User: The surface in question is a positively charged patch on cytochrome c from Tautonia, a haem protein of the kind that carries electrons, and a 67-residue minibinder covers it.
The target chain reads: MRRSIPAATLATLALAMPLAARPRSGDDPPPIKQIMETLNKGPDSLTAAIGRNLDKSDPDWVALGEQCREYEANVEQLGRNVPPRGEPASWSRLTTAYLGNARALSAAVKAQDRQAALAAHGKIEQACARCHVNHKP
The starting binder reads: SRLERLLKKLEENEDLMDNFYSFAYKYFKRTGKKEKFKNAVEEYDNEKEFLEFFYEELEPHIDEFLQ

Predicted starting complex, target first:
């Protein structure tokens, strides 16, 4: 009568996701490496895309707004990570300042103020080295 | 030494240190040496050693920074 199999097959699909393989909680920030790749690595990074858009004689302010929102969100998540090395107070100060610069960029873009946006974007680029020297493995 | 006095001033003032990093970045970008700066950032994991690496090249321009 009961061949023991079809319901086990459906449960096999559920078994493809055991608790031991479960992804991290949604409350954990993404890993620092993933965040930095999205923000700053290569020509497809948000920093590069924002910079190219701001360099246009007529910036695409709608696209900039979306890029800056994503940028700011990723910078906020960066600060939620534990630094891989260095002093926690330094990490807290530097990531807080980075978020402040990202928010200044977002505000400038919302105001369509190209000069303020260029200044904030430049400040972001100028600040990378200190965080990397002190905290990047 | 003059370098040691500069480093002490920078270490005592977080904003001054941030401004010095900004000054160095702008200098190496302006002089076409962005790659040298980027490579040093990746090579050094000690702030004093990083600043010492660039000091000789930056030293003639330090007065511009201090103004």
């Amino acid at each position: 009568m009961r061949r023991s199999i079809p319901a086990a097959t459906l449960a096999t699909l559920a078994l493809a996701m055991p608790l031991a393989a479960r992804p991290r909680s949604g409350d954990d920030p993404p890993p620092i490496k993933q965040i930095m790749e999205t923000l700053n690595k290569g020509p497809d990074s948000l920093t590069a895309a924002i910079g190219r858009n701001l360099d246009k004689s007529d910036p695409d302010w709608v696209a900039l707004g979306e890029q800056c929102r994503e940028y700011e969100a990723n910078v906020e998540q960066l600060g939620r990570n534990v630094p891989p090395r260095g002093e926690p107070a330094s990490w807290s100060r530097l990531t807080t300042a980075y978020l402040g610069n990202a928010r200044a960029l977002s505000a400038a873009v919302k105001a369509q103020d190209r000069q303020a946006a260029l200044a904030a974007h430049g400040k972001i680029e100028q600040a990378c080295a200190r965080c990397h020297v002190n905290h990047k493995p | 030494s003059r370098l040691e006095r500069l480093l002490k001033k920078l270490e005592e003032n977080e904003d001054l240190m941030d401004n010095f990093y900004s000054f160095a970045y702008k200098y190496f970008k302006r002089t076409g040496k962005k790659e040298k700066f980027k490579n040093a950032v990746e090579e050094y994991d000690n702030e004093k050693e990083f600043l010492e690496f660039f000091y000789e090249e930056l030293e003639p321009h330090i007065d511009e920074f201090l103004q």
What does the binder meet there?

Expert: Mostly one target helix, running from K123 to N134, plus R93 and L94 on another helix and the loop residues R85, K136 and P137. Basic side chains dominate, with small or greasy spots at A129 and V133 and a polar one at Q126. The binder's helix 2 does most of the work. Its E14 and D18 form salt bridges with the target's R93 and R130, M17 and Y21 pack against R130, and Y25 lies on E125 and Q126. From helices 3 and 4, F37, V41 and F50 cover A129, H132 and V133, while E47 pairs with R130. The structures are predicted, and the changes in binding come from a model that scores those predicted interfaces, not from experiments.

User: The first step makes three swaps in helix 2: Y to W at position 21, K to R at position 26 and K to R at position 29. What happens?

Expert: With Y21W, K26R and K29R together, the modelled interface deteriorates, so the starting design stays the reference. The contacts don't make this obvious. W21 keeps A129 and R130 and adds V133, R26 gains an H-bond to Q126, and R29 forms a salt bridge with E125. On the other side, the binder's D18 loses its salt bridge with R93. The larger W may disturb that neighbouring charge pair, but three swaps at once leave the cause open.

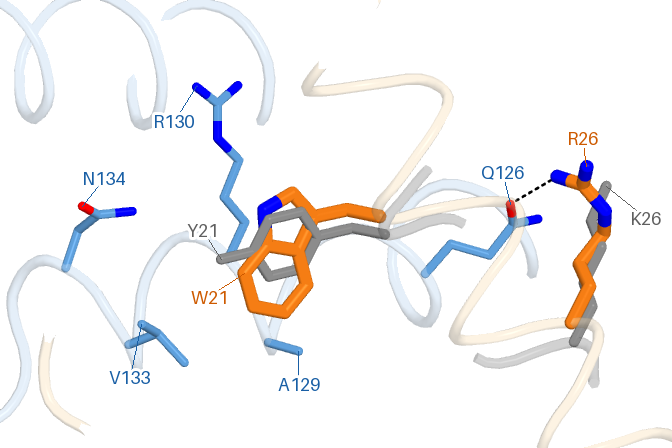
Y21W and K26R in close-up, with the old side chains gray, the new ones orange, and the target's Q126, A129, R130, V133 and N134 blue. In every panel, a dashed line is a polar contact in that particular model; only those that persist from model to model count as bonds in the text.

User: Next, D to G at position 18, Y to F at position 21 and F to W at position 50, all together?

Expert: D18G, Y21F and F50W are predicted to destabilize the complex severely, and the reference is unchanged. The model no longer settles on a reliable placement for the binder, so the new contacts can't be read. In the reference, D18 pairs with R93 and R130, Y21 packs on A129 and R130, and F50 covers V133. G has no side chain to offer those arginines, which probably contributes, though the step can't separate the three swaps.

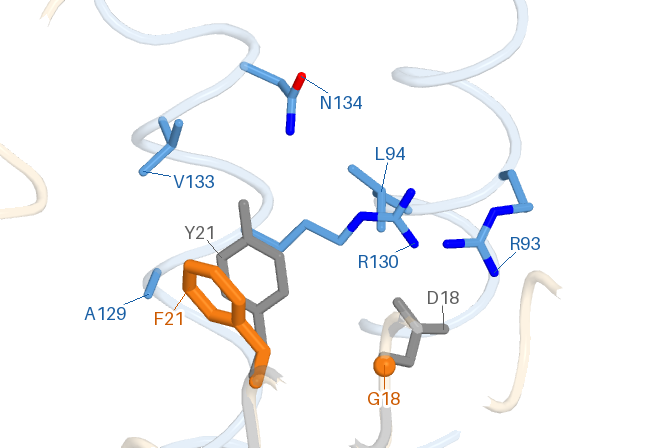
Y21F and D18G laid onto the earlier design's pose, near the target's R93, L94, A129, R130, V133 and N134.

User: What about N to V at position 46, in the loop just before helix 4?

Expert: N46V is expected to hurt binding badly, and it is not kept. Both N46 and V46 only graze the target's V133, and the one listed loss is elsewhere, where the binder's K26 stops packing on Q126. That seems too little to account for so large a drop. Trading a polar loop residue for a greasy one may upset the binder itself, but the contacts don't show it.

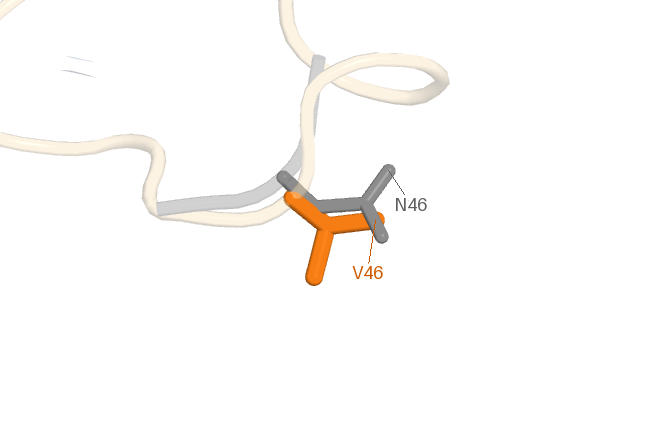
The N46V swap in its loop, with no target residue close enough to be drawn.

User: Then S to G at position 22, in the middle of helix 2, where S22 touches Q126?

Expert: S22G improves the modelled interface, and G22 is carried into the new reference. The contacts alone would not have suggested it: S22 has an H-bond to Q126 and packs on it, G22 hardly reaches it, and K26 loses its packing there too. Perhaps the smaller residue lets the helix sit more comfortably, but that is a guess; the listed changes are all losses.

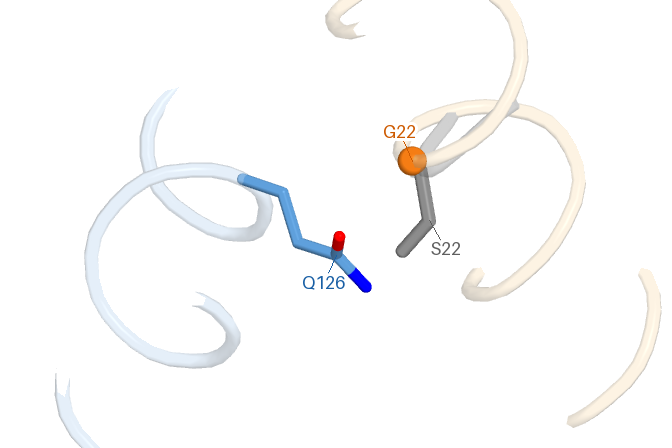
The S22G swap beside the target's Q126.

User: With G22 in place, what does P to G at position 60 do, out in helix 4?

Expert: P60G makes the predicted binding worse, so P60 stays. Neither residue has a steady contact with the target. What disappears is at a distance: the H-bond from E14's backbone to R130. G is more flexible than P, so a looser binder is a plausible reason, though an indirect one.

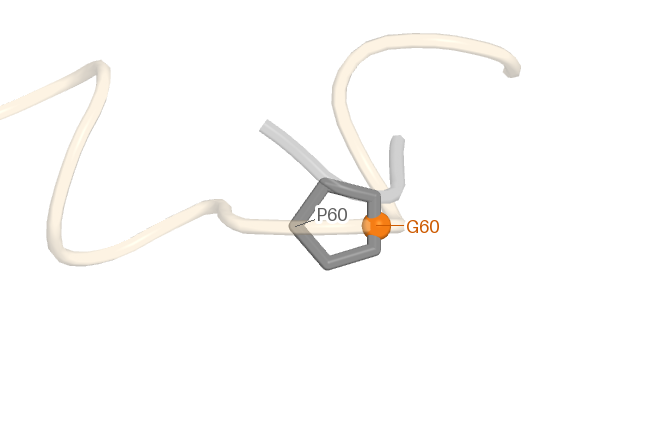
The P60G swap in helix 4, with no target residue close enough to be drawn.

User: D18 faces two arginines. What if it goes from D to E at position 18, keeping the charge but lengthening the side chain?

Expert: D18E leaves the predicted binding about where it was, and the reference keeps D18. The charge finds a different partner: D18 bridges to R93 and R130, whereas E18 bridges to K123. E14's backbone H-bond to R130 is lost, while E47 gains packing on N134 and F50 on A129. An acid here seems able to use more than one of the target's basic residues, which would fit the even result.

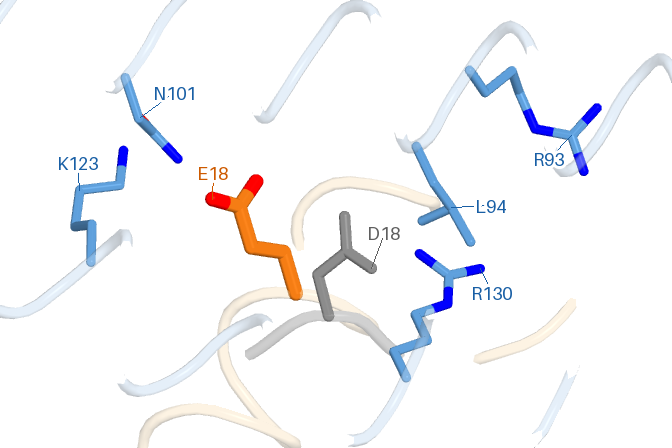
The D18E swap among the target's R93, L94, N101, K123 and R130.

User: And Y to F at position 25, which only removes a hydroxyl?

Expert: Y25F is predicted to be neutral, and Y25 remains in the reference. Both rings pack on E125 and Q126. The aromatic face probably matters more here than the hydroxyl, which has no listed H-bond to the target.

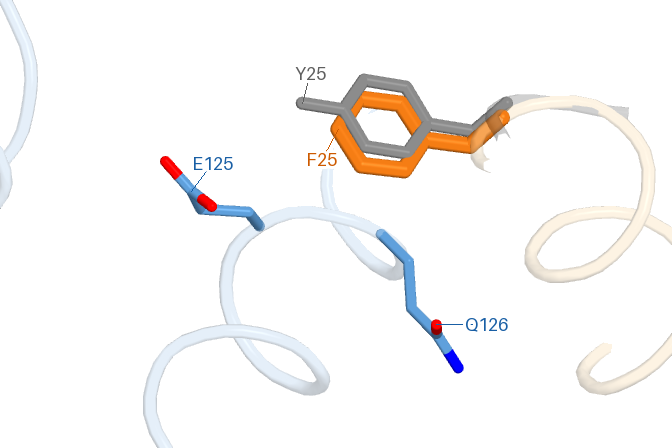
The Y25F swap against the target's E125 and Q126.

User: Now E to F at position 42, in helix 3 near the target's K136?

Expert: E42F is predicted to destabilize the complex strongly, and it is dropped. It actually gains contact: E42 only brushes K136, while F42 packs on it. More contact is not better contact, though. A likely reason is that the swap removes a negative charge beside a positive one and puts a greasy ring in its place.

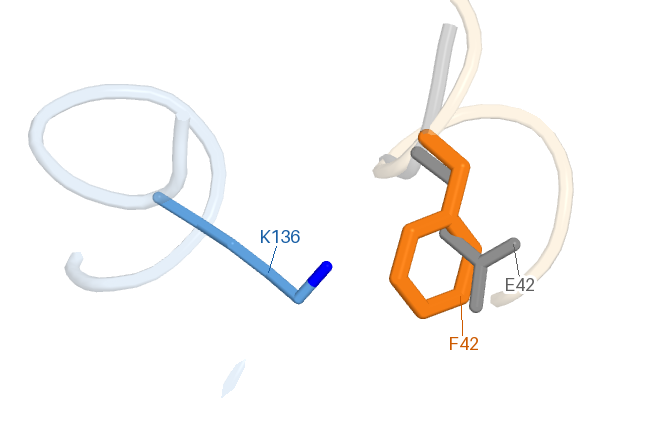
The E42F swap beside the target's K136.

User: Next is a triple step: D to E at position 15, E to F at position 47 and F to I at position 50.

Expert: D15E, E47F and F50I together cause a large predicted loss, and the reference stands. The binder's placement becomes unreliable, so the replacements have no contacts worth reading. Beforehand, D15 merely brushes R93, E47 holds a salt bridge with R130 and an H-bond to N134, and F50 packs on V133. Losing E47's charge could well hurt beside R130, but the step doesn't isolate it.

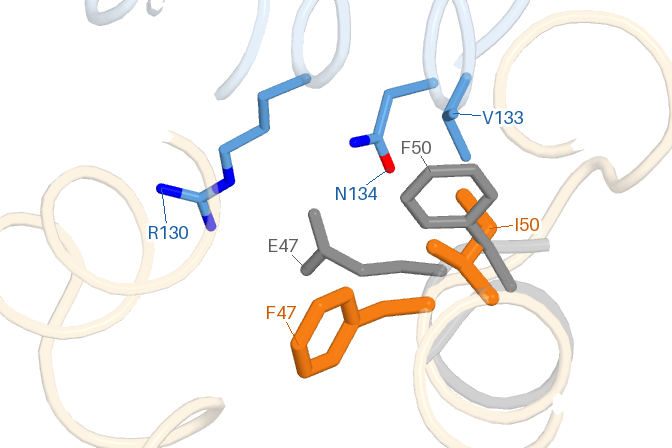
E47F and F50I laid onto the earlier design's pose, near the target's R130, V133 and N134.

User: What does E to V at position 14 do, as a single swap?

Expert: E14V is expected to hurt severely, and E14 is retained. The model finds no dependable pose for the variant. In the reference, E14 packs on R93, forms salt bridges with both R93 and R130, and gives a backbone H-bond to R130. V is uncharged and can't form those salt bridges, which is the simplest explanation.

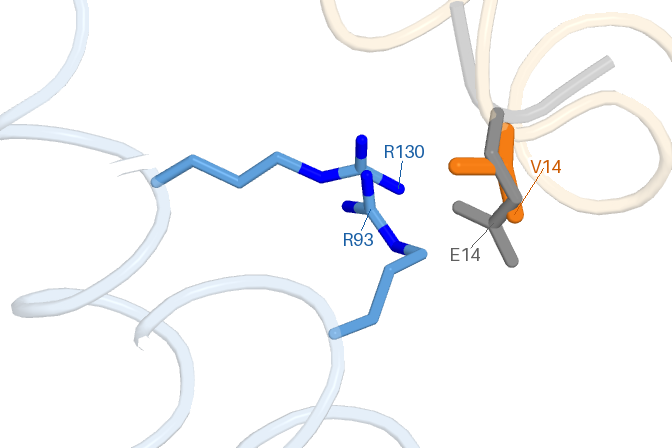
The E14V swap facing the target's R93 and R130.

User: Then G to A at position 22, D to A at position 45 and F to W at position 50, in one step?

Expert: G22A, D45A and F50W come out far worse in the prediction, so none is carried forward. Again the placement is too uncertain to compare contacts. In the reference, G22 hardly touches Q126, D45 makes a backbone H-bond to R85, and F50 packs on V133. F50W now sits in two failed groups, which invites suspicion, but its partners could be to blame each time.

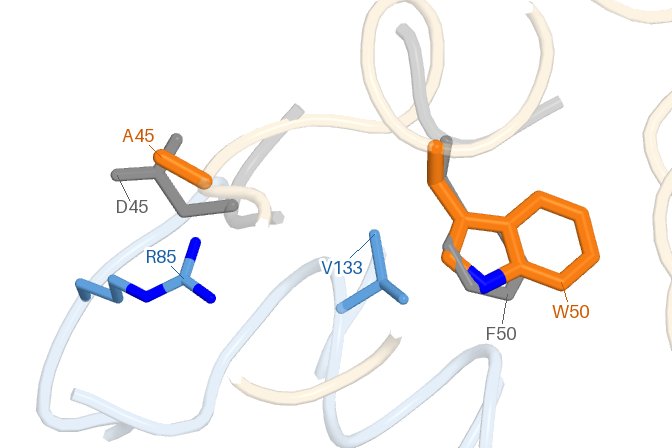
D45A and F50W near the target's R85 and V133.

User: What about a bigger side chain against R130: M to W at position 17?

Expert: M17W markedly weakens the predicted binding, and M17 stays. W17 still packs on R130, and E47 even gains packing on N134, so the contact list doesn't reveal the fault. W is much bulkier and stiffer than M, so crowding in the middle of helix 2 is a reasonable suspicion.

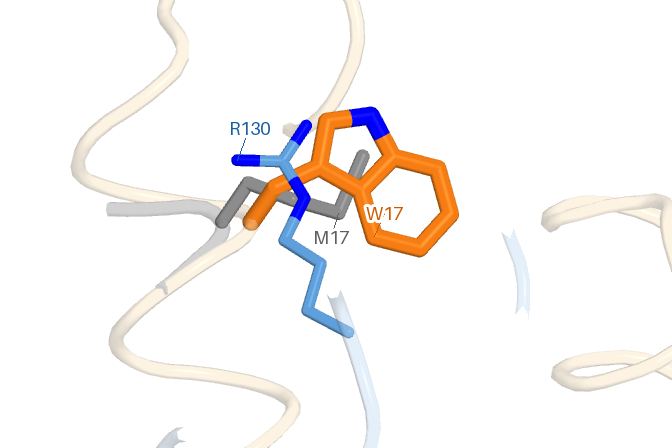
The M17W swap against the target's R130.

User: Position 45 sits in the loop near R85, so D looks well matched. What does D to K do there?

Expert: D45K is predicted to stabilize the complex, and K45 joins G22 in the reference. The backbone H-bond to R85 survives the swap. The K side chain packs on R85 despite the like charge, and it also makes an H-bond to the backbone of K136. D45 had no listed salt bridge with R85, so the longer side chain's extra contacts may outweigh the repulsion.

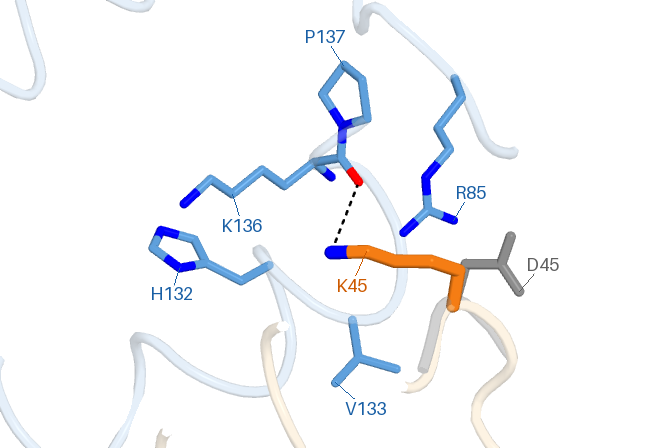
The D45K swap near the target's R85, H132, V133, K136 and P137.

User: Now Y to H at position 25, K to L at position 36 and L to M at position 58?

Expert: Y25H, K36L and L58M together sharply worsen the modelled interface, and the reference holds. H25 only skims E125 and Q126, where Y25 packs on both. Positions 36 and 58 have no steady target contact before or after. E14's backbone H-bond to R130 and D18's salt bridge with R93 also go, while E42 gains packing on K136 and E47 on N134. The smaller, more polar H ring may cover the site less well, but the other two swaps could share the blame.

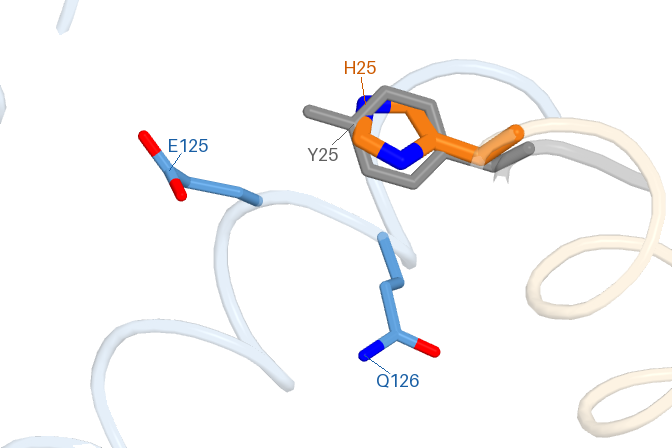
The Y25H swap against the target's E125 and Q126.

User: And S to M at position 1, K to D at position 26 and E to D at position 42?

Expert: S1M, K26D and E42D together are expected to help, and all three enter the reference. Position 1 has no steady target contact either way. K26 has an H-bond to Q126 in this reference; D26 keeps one and adds packing. D42 loses E42's salt bridge with K136 and just grazes it, though it stays acidic. The better contact at Q126 may contribute, but the gain belongs to the group.

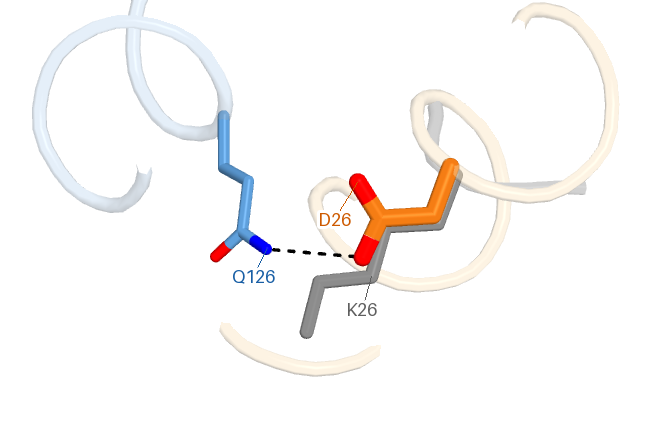
The K26D swap beside the target's Q126.

User: What of R to K at position 2, near the start of the chain?

Expert: R2K makes no real difference to the prediction, and R2 stays. Neither residue has a steady contact with the target, and the swap preserves the positive charge, so a flat result is unsurprising.

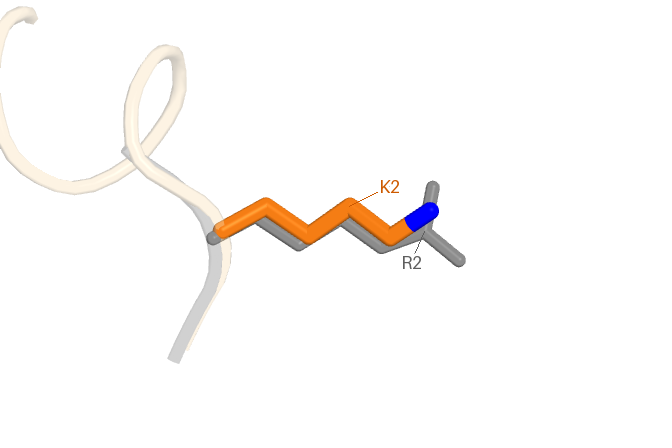
The R2K swap near the start of the chain, with no target residue close enough to be drawn.

User: So which design ends up best overall?

Expert: The one carrying S1M, S22G, K26D, E42D and D45K, which is predicted to bind far better than the starting design. Its modelled interface is confident, with the salt bridges of E14, D18 and E47 all in place.
The final binder reads: MRLERLLKKLEENEDLMDNFYGFAYDYFKRTGKKEKFKNAVDEYKNEKEFLEFFYEELEPHIDEFLQ

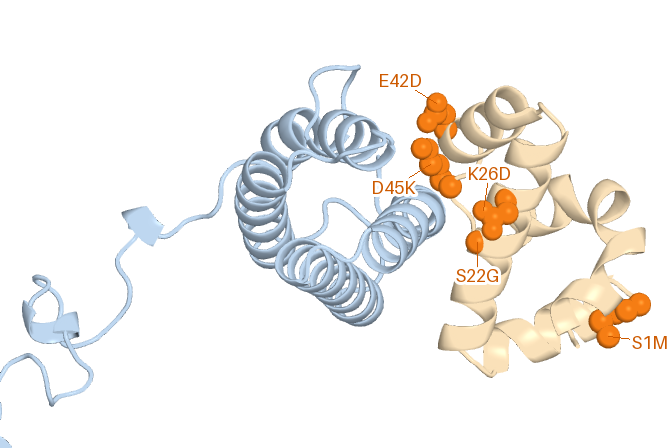
The whole final complex, with the target pale blue, the binder pale orange, and the side chains that differ from the start shown as orange spheres.

User: What does this target want from a binder, then?

Expert: The predictions favor acids facing its arginines. E14 is the clearest case, since V there is strongly disfavored. Position 18 accepts D or E. E47 also pairs with R130, though it was only tested within a group. Position 42 favors an acid over F near K136.

Around those charges, the predictions favor side chains that fit: M rather than W at position 17, and Y or F at position 25, with H doubtful. Y21 and F50 are best left alone, with the caveat that their replacements were always tried in company. Position 22 favors G over S, and position 26 seems to suit a polar residue that reaches Q126, such as D. At position 45, K does better than D, so matching opposite charges is a guide here, not a law.

What to avoid is adding bulk or grease just to gain contact, as F42 and W17 show. Residues that scarcely touch the target, such as N46 and P60, also deserve care, because changing them is predicted to cost binding too.